# Replacements in an antibody Fv against a Rhodococcus glyoxalase

The target was a glyoxalase from the Rhodococcus erythropolis group.

Target sequence: MAFDISALNPKQQEVVAFWQGYNVPGEWRLGATDERGATEVFMKGDGFEWSILIEPNGEMATQERRDGGEWETGIEI

Starting Fv, with the heavy and light chains each numbered sequentially: VH: QVQLQQPGSELVRPGASVKLSCKASGYTFTSLIMHWVKQRPGQGLEWIGNILVFNGLINYNEKFKRKATLTVDTSSNTAYMELSSLTSEDSAVYFCTVRQKGYWGQGTSVTVSS VL: DVVMTQTPLSLPVSLGDQASISCRSSQSVEYGEGLTLLHWYLQKPGQSPKLLIYKASDRFSGVPDRFSGSGSGTDFTLKISRVEAEDLGVYFCSQGVKQPYTFGGGTKLEIK

Computed backbone of the complex, before any changes:
């Protein structure tokens, strides 16, 4: 299945492209968008998963979990 | 402009608790992670933990899990850290920081004195 | 934990000198291909740390170009091409790749 973010605004697309640019192997999927326009994007890799919450202005935070465990705060730039 | 406002100092007694505040402005408080860092005089910086504001998700440095409790109040854009069972080892400056924005509060100097 | 080791502990200089500070990590601070979560801070007396360099080599907004960072993997360097009085203070490196996030012990840049 193709991962399609064309409906996201340019700043949000830029955040996704930034994280994709580090070539961590995994499958990306689009999550929900809330009423403020904040959108969650997921990446499932080998034994871990990211969740990236991306605001319309490009501010973002990450969460990470291992092997279906509990979510923890993720890495930041 | 990003601002993180912390009280300048707290004087507390051994065995007591103190709740430190960090009032944020100039960014979307709910969308970013707030970090807390300890600095004793003449010693390095120690990461205490962080909190992702919108869902309250917390990670602690294991060293501080029984010392610190992180909370947020989204109605006031304020992050809190409560330090419990205070001893002289807890006398330090405590910073809040939003690392993604490159901003730190000015720090709260906690003095534990009998 | 990732241990961050800075050298030297103290770096006495004359104004106008070049300064070089080393930071070494006990584990790689790389995430994926090319994301280096190694940061440099300057702390002046009575102040909070100020971000200088992030991702090993990127200058934070407003940081003069006399500051440069380099390195990869576990071995990193901060250079100041011409030290000015406002550059004096304690420099810390930090890793943001693995919690608990950790800092180097600091390098005090001071006048001879």
């Amino acid at each position: 299945m193709a991962f399609d973010i064309s409906a996201l605004n340019p700043k949000q697309q830029e955040v996704v492209a930034f994280w994709q640019g580090y070539n961590v192997p995994g499958e990306w999927r689009l999550g929900a968008t809330d009423e403020r326009g904040a959108t969650e994007v997921f990446m499932k890799g080998d034994g871990f998963e990211w969740s990236i919450l991306i605001e319309p202005n490009g501010e973002m935070a990450t969460q990470e979990r291992r092997d279906g465990g509990e979510w923890e705060t993720g890495i930041e730039i | 402009q990003v601002q993180l406002q912390q009280p300048g100092s707290e004087l507390v007694r051994p065995g007591a608790s103190v709740k430190l505040s960090c009032k944020a402005s100039g960014y979307t408080f709910t969308s970013l992670i707030m970090h807390w860092v300890k600095q004793r005089p003449g010693q390095g910086l120690e990461w205490i933990g962080n909190i992702l504001v919108f869902n309250g998700l917390i990670n602690y440095n294991e060293k501080f899990k029984r010392k610190a409790t992180l909370t947020v109040d989204t109605s006031s854009n304020t992050a809190y850290m409560e330090l419990s069972s205070l001893t002289s080892e807890d006398s330090a400056v405590y910073f809040c920081t939003v690392r993604q924005k490159g901003y730190w509060g000015q720090g709260t100097s906690v003095t534990v004195s009998s | 934990d990732v241990v961050m080791t800075q050298t030297p502990l103290s770096l006495p200089v004359s104004l106008g000198d070049q300064a070089s500070i080393s930071c070494r990590s006990s584990q790689s601070v790389e995430y994926g291909e090319g994301l280096t979560l190694l940061h440099w801070y300057l702390q002046k007396p009575g102040q909070s740390p100020k971000l200088l360099i992030y991702k090993a080599s990127d200058r934070f907004s407003g940081v003069p170009d006399r500051f440069s960072g380099s390195g990869s993997g576990t071995d990193f360097t901060l250079k100041i091409s011409r030290v000015e009085a406002e550059d004096l203070g304690v420099y810390f490196c930090s890793q943001g790749v693995k919690q608990p996030y950790t800092f180097g012990g600091g390098t005090k840049l001071e006048i001879k």

All structures and binding outcomes here were computed, and none was checked by experiment.

## Design 1: heavy L52H

Heavy L52H, in CDR-H2, scored far below the starting Fv, which remained the baseline. The leucine had rested against target Q63, but with histidine the complex could not be modelled with confidence. A rigid, polar ring may have fitted poorly in a space that suited an aliphatic side chain.

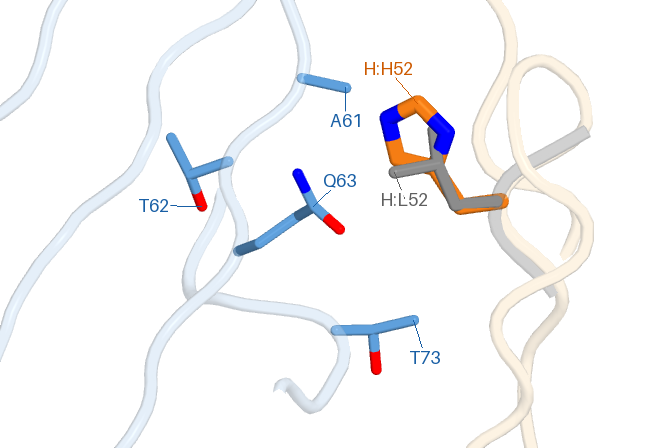
Heavy L52H laid onto the earlier pose, with the old side chain in gray, the new one in orange and target A61, T62, Q63 and T73 in blue. Only one of the repeated predictions is pictured each time, with dashes for its possible hydrogen bonds; the text follows the consensus of the predictions, so the two can differ.

## Design 2: heavy R99F

Computed binding went up with heavy R99F, in CDR-H3, and this design became the baseline. Both arginine and phenylalanine only grazed target E76 and I77, while heavy H35 lost its packing against target E76, so the contacts did not explain the gain. One possibility is that a neutral aromatic group supported the loop better than a long, charged side chain.

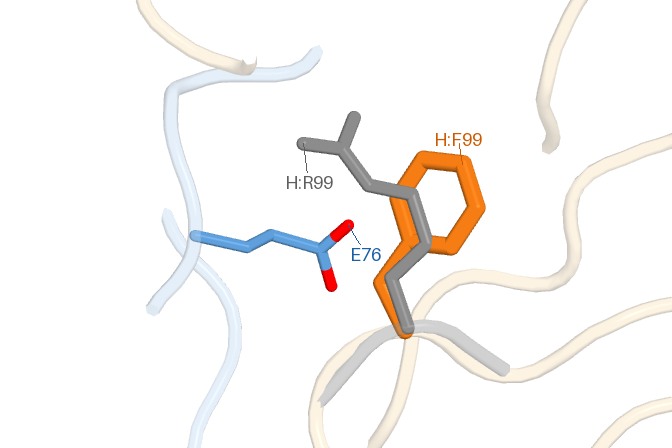
Heavy R99F beside target E76.

## Design 3: light V97Q

Light V97Q, in CDR-L3, was predicted to be harmless but no help, so the baseline kept valine. Either residue made only glancing contact with target I75, which probably left room for a change in size and polarity. Elsewhere, heavy H35 regained its packing on target E76 and heavy N59 gained a hydrogen bond to target T73, without evident benefit.

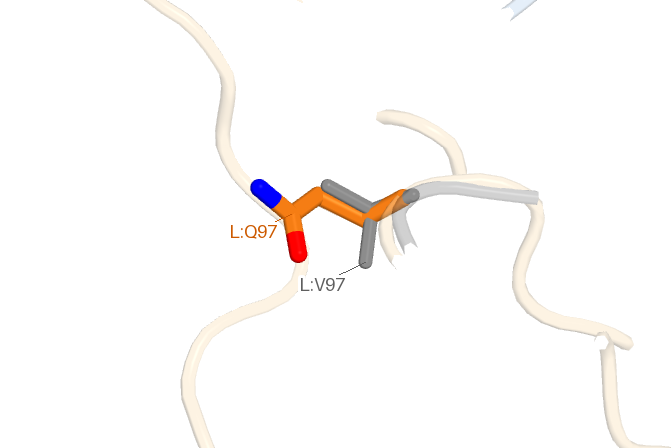
Light V97Q, with no target residue near enough to be drawn.

## Design 4: light G32L

Predicted affinity increased with light G32L, in CDR-L1, and the replacement joined heavy R99F in the baseline. Glycine had scarcely reached target Y22 and V24, whereas leucine packed against both and against target W50. Covering this hydrophobic patch was the likely source of the gain.

Other contacts shifted too. Light Y31 gave up packing on target W50 and gained a hydrogen bond to target E64. Heavy T28 lost its hydrogen bonds to target E59, while heavy H35 and N59 gained the same contacts as in design 3.

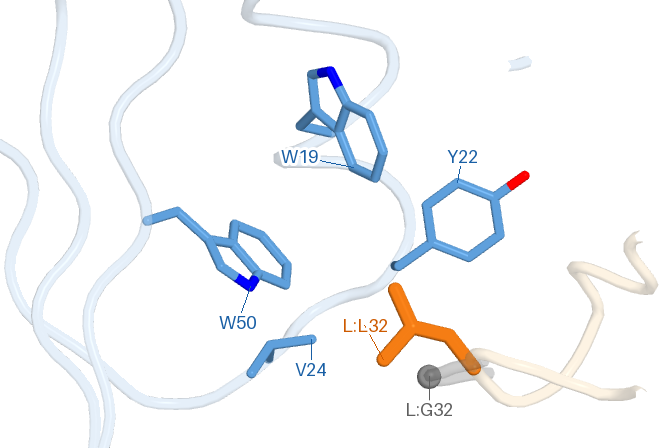
Light G32L among target W19, Y22, V24 and W50.

## Design 5: heavy N50Y

Heavy N50Y, in CDR-H2, was predicted to be very harmful and was dropped. The asparagine had both packed against target T73 and hydrogen-bonded to it. The tyrosine design gave no reliable binding geometry, so its contacts could not be read. The much larger ring probably had no room where the short amide had fitted.

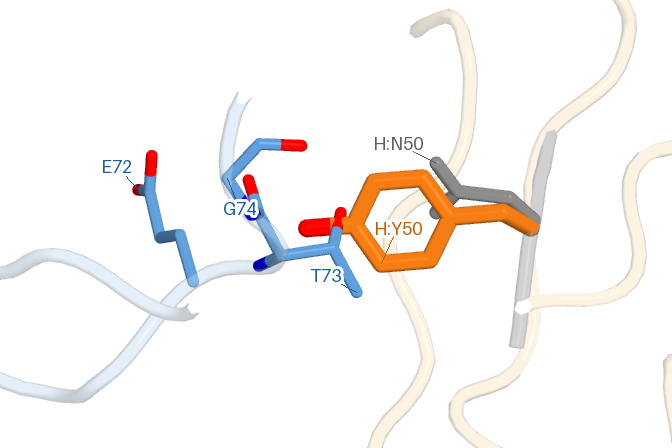
Heavy N50Y laid onto the earlier pose, near target E72, T73 and G74.

## Design 6: heavy K101N

With heavy K101N, in CDR-H3, computed binding went down sharply, and the baseline kept lysine. That lysine had formed a salt bridge with target E59. Asparagine still packed on the glutamate and hydrogen-bonded to it, but offered no opposite charge. Contacts around target E76 and I77 were also reshuffled, with both gains and losses. The simplest reading was that a neutral hydrogen bond could not stand in for this charge pair.

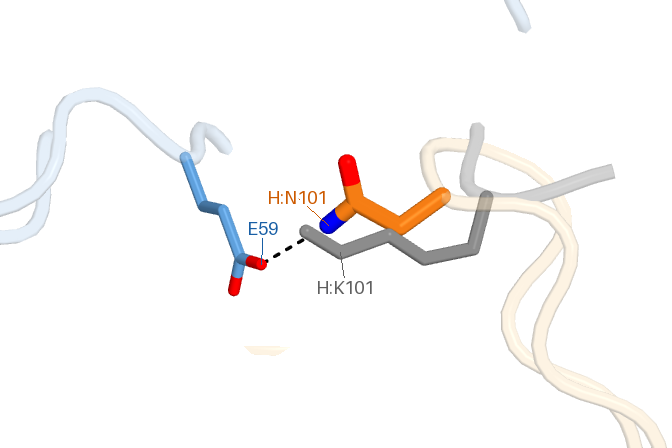
Heavy K101N next to target E59.

## Design 7: heavy N59E

Heavy N59E, in CDR-H2, scored about level with the baseline and was not carried forward. Like asparagine, glutamate packed on target E72 and hydrogen-bonded to the backbone and side chain of target T73. It added packing on T73 but brought a negative charge close to E72, effects that may have cancelled. Changes elsewhere were also mixed: heavy T28 recovered its hydrogen bonds to target E59, for example, while light Y31 lost its bond to target W50.

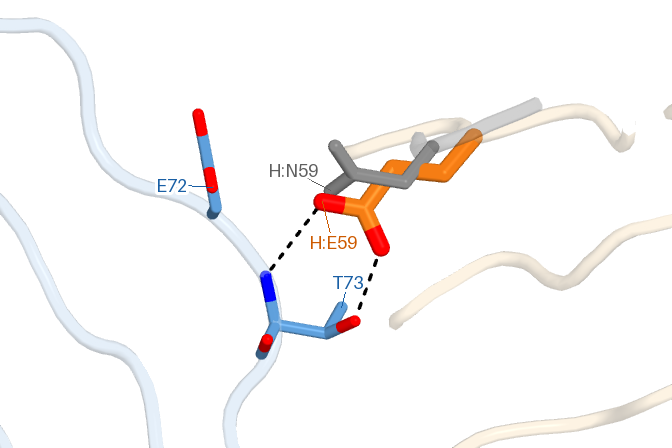
Heavy N59E with target E72 and T73.

## Design 8: heavy L57I

Predicted affinity decreased steeply with heavy L57I, in CDR-H2, so leucine stayed. It had lain across target Q63, W71, E72 and T73, whereas isoleucine kept only the contact with W71. These side chains have the same atoms, but isoleucine branches closer to the backbone. This site therefore appeared to depend on shape as well as hydrophobicity.

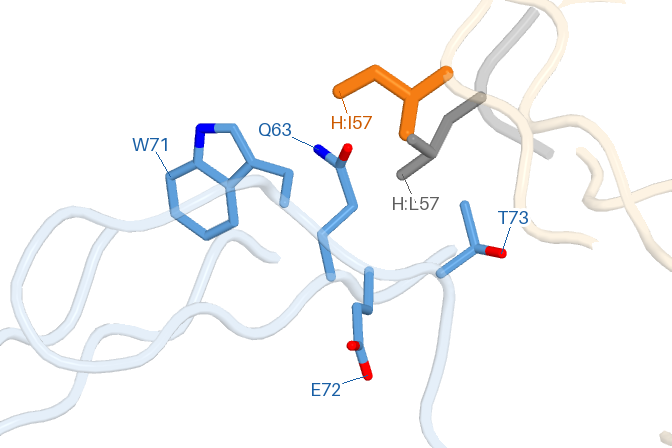
Heavy L57I near target Q63, W71, E72 and T73.

## Design 9: heavy Q100R

Heavy Q100R, in CDR-H3, left computed binding essentially unchanged, and the baseline stood. Glutamine had packed on target M60 and hydrogen-bonded to its backbone. Arginine instead formed a salt bridge with target E59 and leaned on target E76, while heavy L32 lost its packing on E59. The new charge pair may only have repaid the contacts given up.

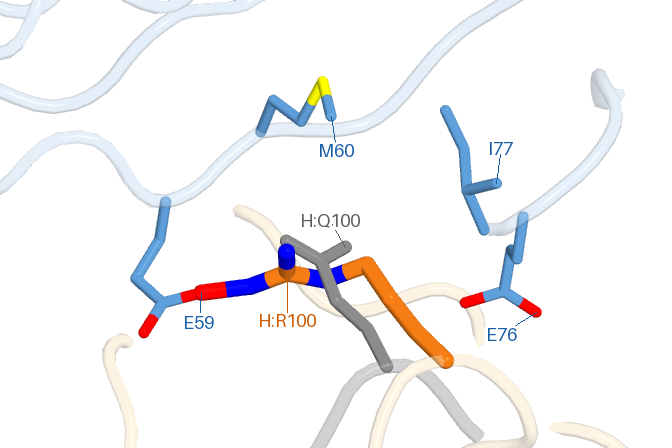
Heavy Q100R amid target E59, M60, E76 and I77.

## Design 10: heavy N59H

Heavy N59H scored far below the baseline and was set aside. Asparagine had packed on target E72 and hydrogen-bonded to target T73, but the histidine design yielded no trustworthy model of the complex. Since glutamate had been tolerated here, asparagine itself was not essential. The ring may have been unable to adopt the hydrogen-bonding geometry open to the other two.

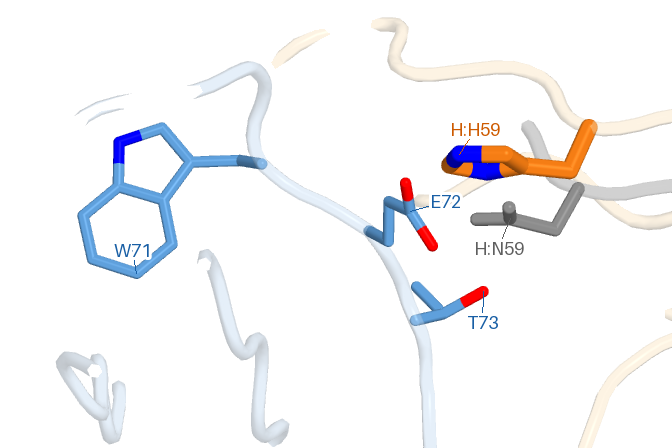
Heavy N59H alongside target W71, E72 and T73.

## Design 11: heavy I33V

Heavy I33V, in CDR-H1, was predicted to be harmful, and isoleucine was retained. It had packed against target A61 and E76, both of which valine, shorter by a carbon, hardly reached. No other contacts changed, so looser packing at this spot was the likely cause.

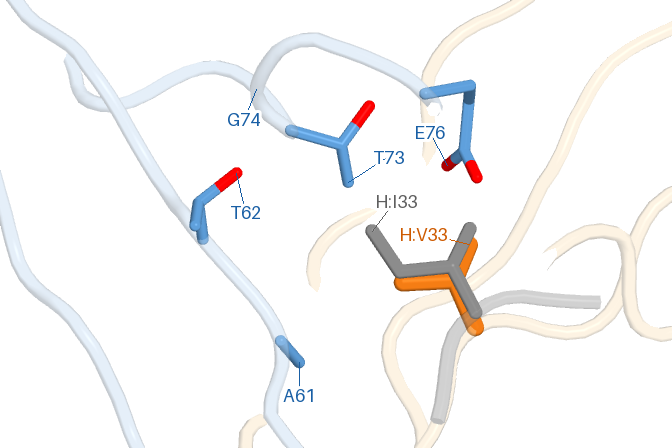
Heavy I33V with target A61, T62, T73, G74 and E76.

## Design 12: light G34Y

Computed binding went down with light G34Y, in CDR-L1, and the baseline kept glycine. Tyrosine turned a marginal contact with target Y22 into real packing, and heavy T28 gained a hydrogen bond to target E59. However, neighbouring light L35 lost its hold on target W19. Glycine permits backbone conformations that strain other residues, so the added contact may have come at the cost of loop shape.

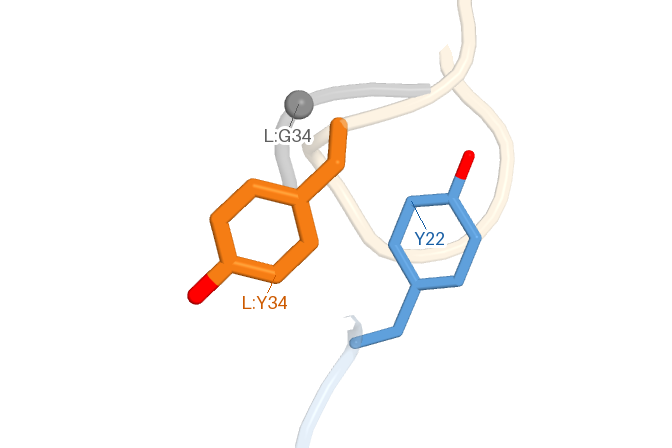
Light G34Y beside target Y22.

## Design 13: heavy Q100Y

Predicted affinity decreased with heavy Q100Y, which was not kept. Tyrosine gave up glutamine's packing and backbone hydrogen bond at target M60 and settled against target E76 and I77. Light K55 lost its contact with I77, and heavy L32 its contact with target E59. Arginine had also left M60 but had gained a salt bridge, which suggested that packing alone could not replace a polar interaction here.

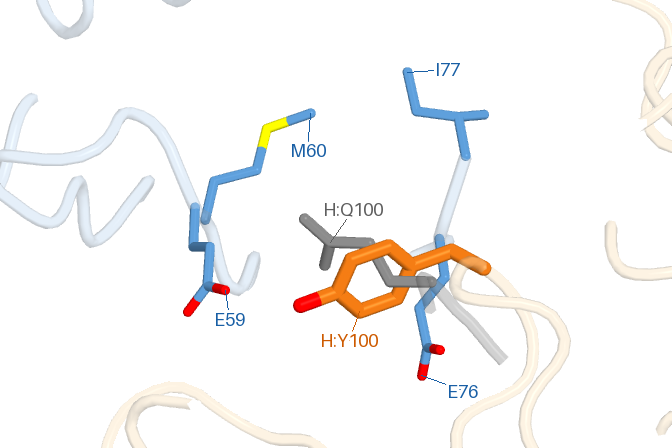
Heavy Q100Y near target E59, M60, E76 and I77.

## Design 14: light L32F

Light L32F was predicted to be harmless, with no clear gain, so leucine remained in the baseline. Phenylalanine preserved the packing on target Y22, V24 and W50 and extended it to target F48. Meanwhile, light Y31 lost its hydrogen bond to W50 and gained packing on target E64. The patch seemed to accept either hydrophobic residue without rewarding the extra size.

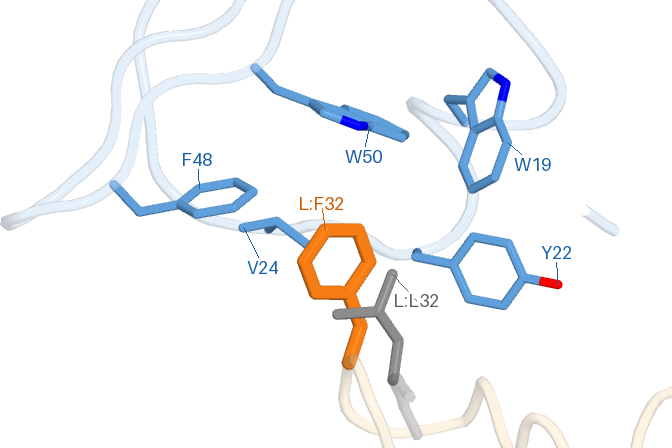
Light L32F among target W19, Y22, V24, F48 and W50.

## Design 15: heavy L52S

Heavy L52S sent computed binding far down and was discarded. Leucine had packed on target Q63, whereas with serine no bound arrangement could be placed with confidence. Serine is small and histidine is bulky, yet both are polar and both fared badly. This position probably needed a nonpolar side chain of about leucine's shape.

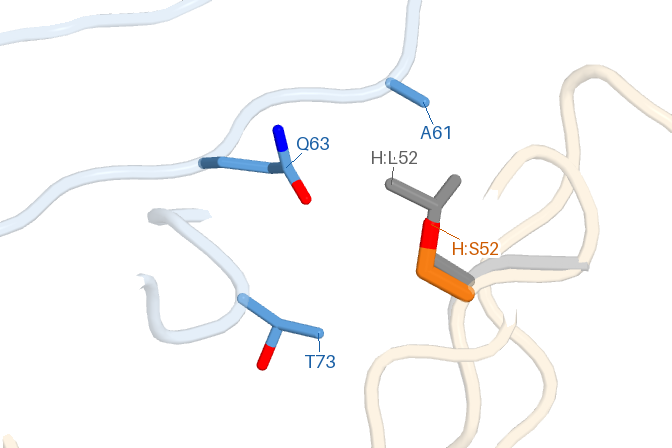
Heavy L52S with target A61, Q63 and T73.

## Design 16: heavy T30R

Heavy T30R, in CDR-H1, was predicted to be helpful and was added to the baseline. Threonine had hydrogen-bonded to target R36. The longer arginine formed salt bridges with target D34 and E55 and packed on R36, while heavy T28 regained its hydrogen bonds to target E59. Attraction to the acidic residues presumably outweighed the repulsion between the arginines.

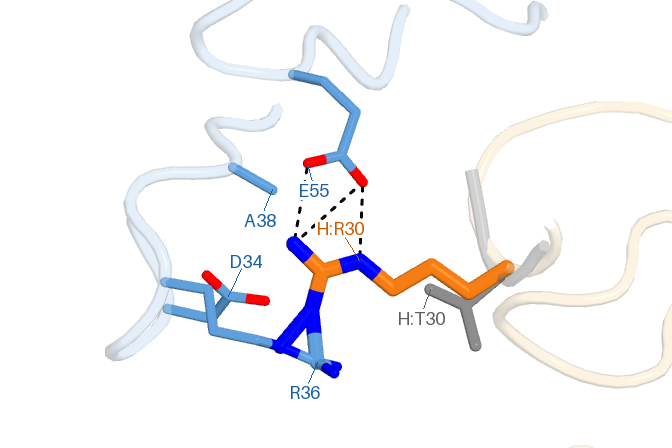
Heavy T30R near target D34, R36, A38 and E55.

## Design 17: heavy R30F

Heavy R30F scored below the new baseline, so arginine stayed. Phenylalanine packed on target R36 and L53 and removed the like-charge pairing, but it could not form the salt bridges with target D34 and E55. Heavy T28 also lost its backbone hydrogen bond to target E59. The comparison suggested that arginine contributed through its charge as well as its bulk.

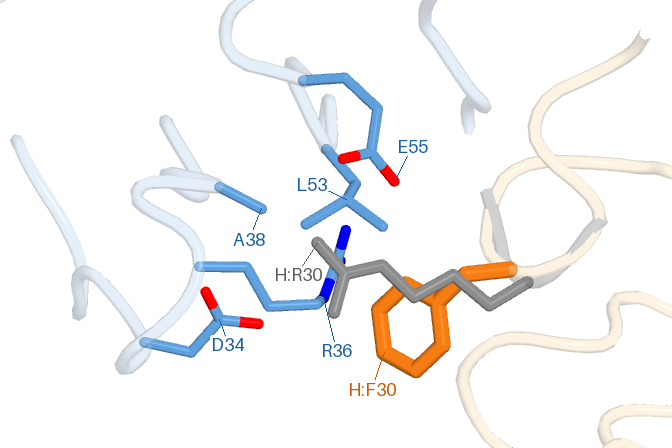
Heavy R30F near target D34, R36, A38, L53 and E55.

## The resulting Fv: heavy T30R + heavy R99F + light G32L

Design 16 was the best overall. It scored far above the starting Fv, and its interface was predicted with confidence.

Final sequence: VH: QVQLQQPGSELVRPGASVKLSCKASGYTFRSLIMHWVKQRPGQGLEWIGNILVFNGLINYNEKFKRKATLTVDTSSNTAYMELSSLTSEDSAVYFCTVFQKGYWGQGTSVTVSS VL: DVVMTQTPLSLPVSLGDQASISCRSSQSVEYLEGLTLLHWYLQKPGQSPKLLIYKASDRFSGVPDRFSGSGSGTDFTLKISRVEAEDLGVYFCSQGVKQPYTFGGGTKLEIK

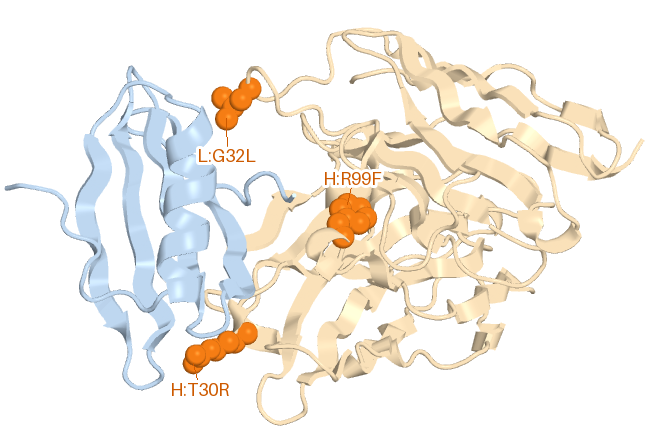
The whole final complex, with the target in pale blue, the Fv in pale orange and the side chains of heavy R30, heavy F99 and light L32 as orange spheres.

## What this target wants from a binder

The predictions favored positive charge at particular acidic sites: heavy K101 against target E59, and heavy R30 against target D34 and E55. At heavy 100 they favored a side chain making a polar interaction, either glutamine or arginine. Phenylalanine was preferred to arginine at heavy 99, for reasons the contacts did not reveal.

Around target A61, Q63 and the stretch from W71 to E76, the predictions favored a close fit. That meant leucine at heavy 52 and 57, isoleucine at heavy 33, and hydrogen bonds to target T73 from asparagine at heavy 50 and asparagine or glutamate at heavy 59. The patch of target Y22, V24 and W50 was best served by leucine or phenylalanine at light 32. Heavy H35 and N55 and light Y31, Q99 and Y101 supplied further modelled hydrogen bonds, though their importance went untested.

The predictions argued against rings at heavy 50 and 59, polar residues at heavy 52, altered branching at heavy 57, shortening at heavy 33, tyrosine at light 34 or heavy 100, and loss of charge at heavy 30 or 101. Overall, they favored preserving the closely fitted heavy-chain contacts and adding matching chemistry where a small residue left a charged or hydrophobic patch unused, provided the loop could accommodate it.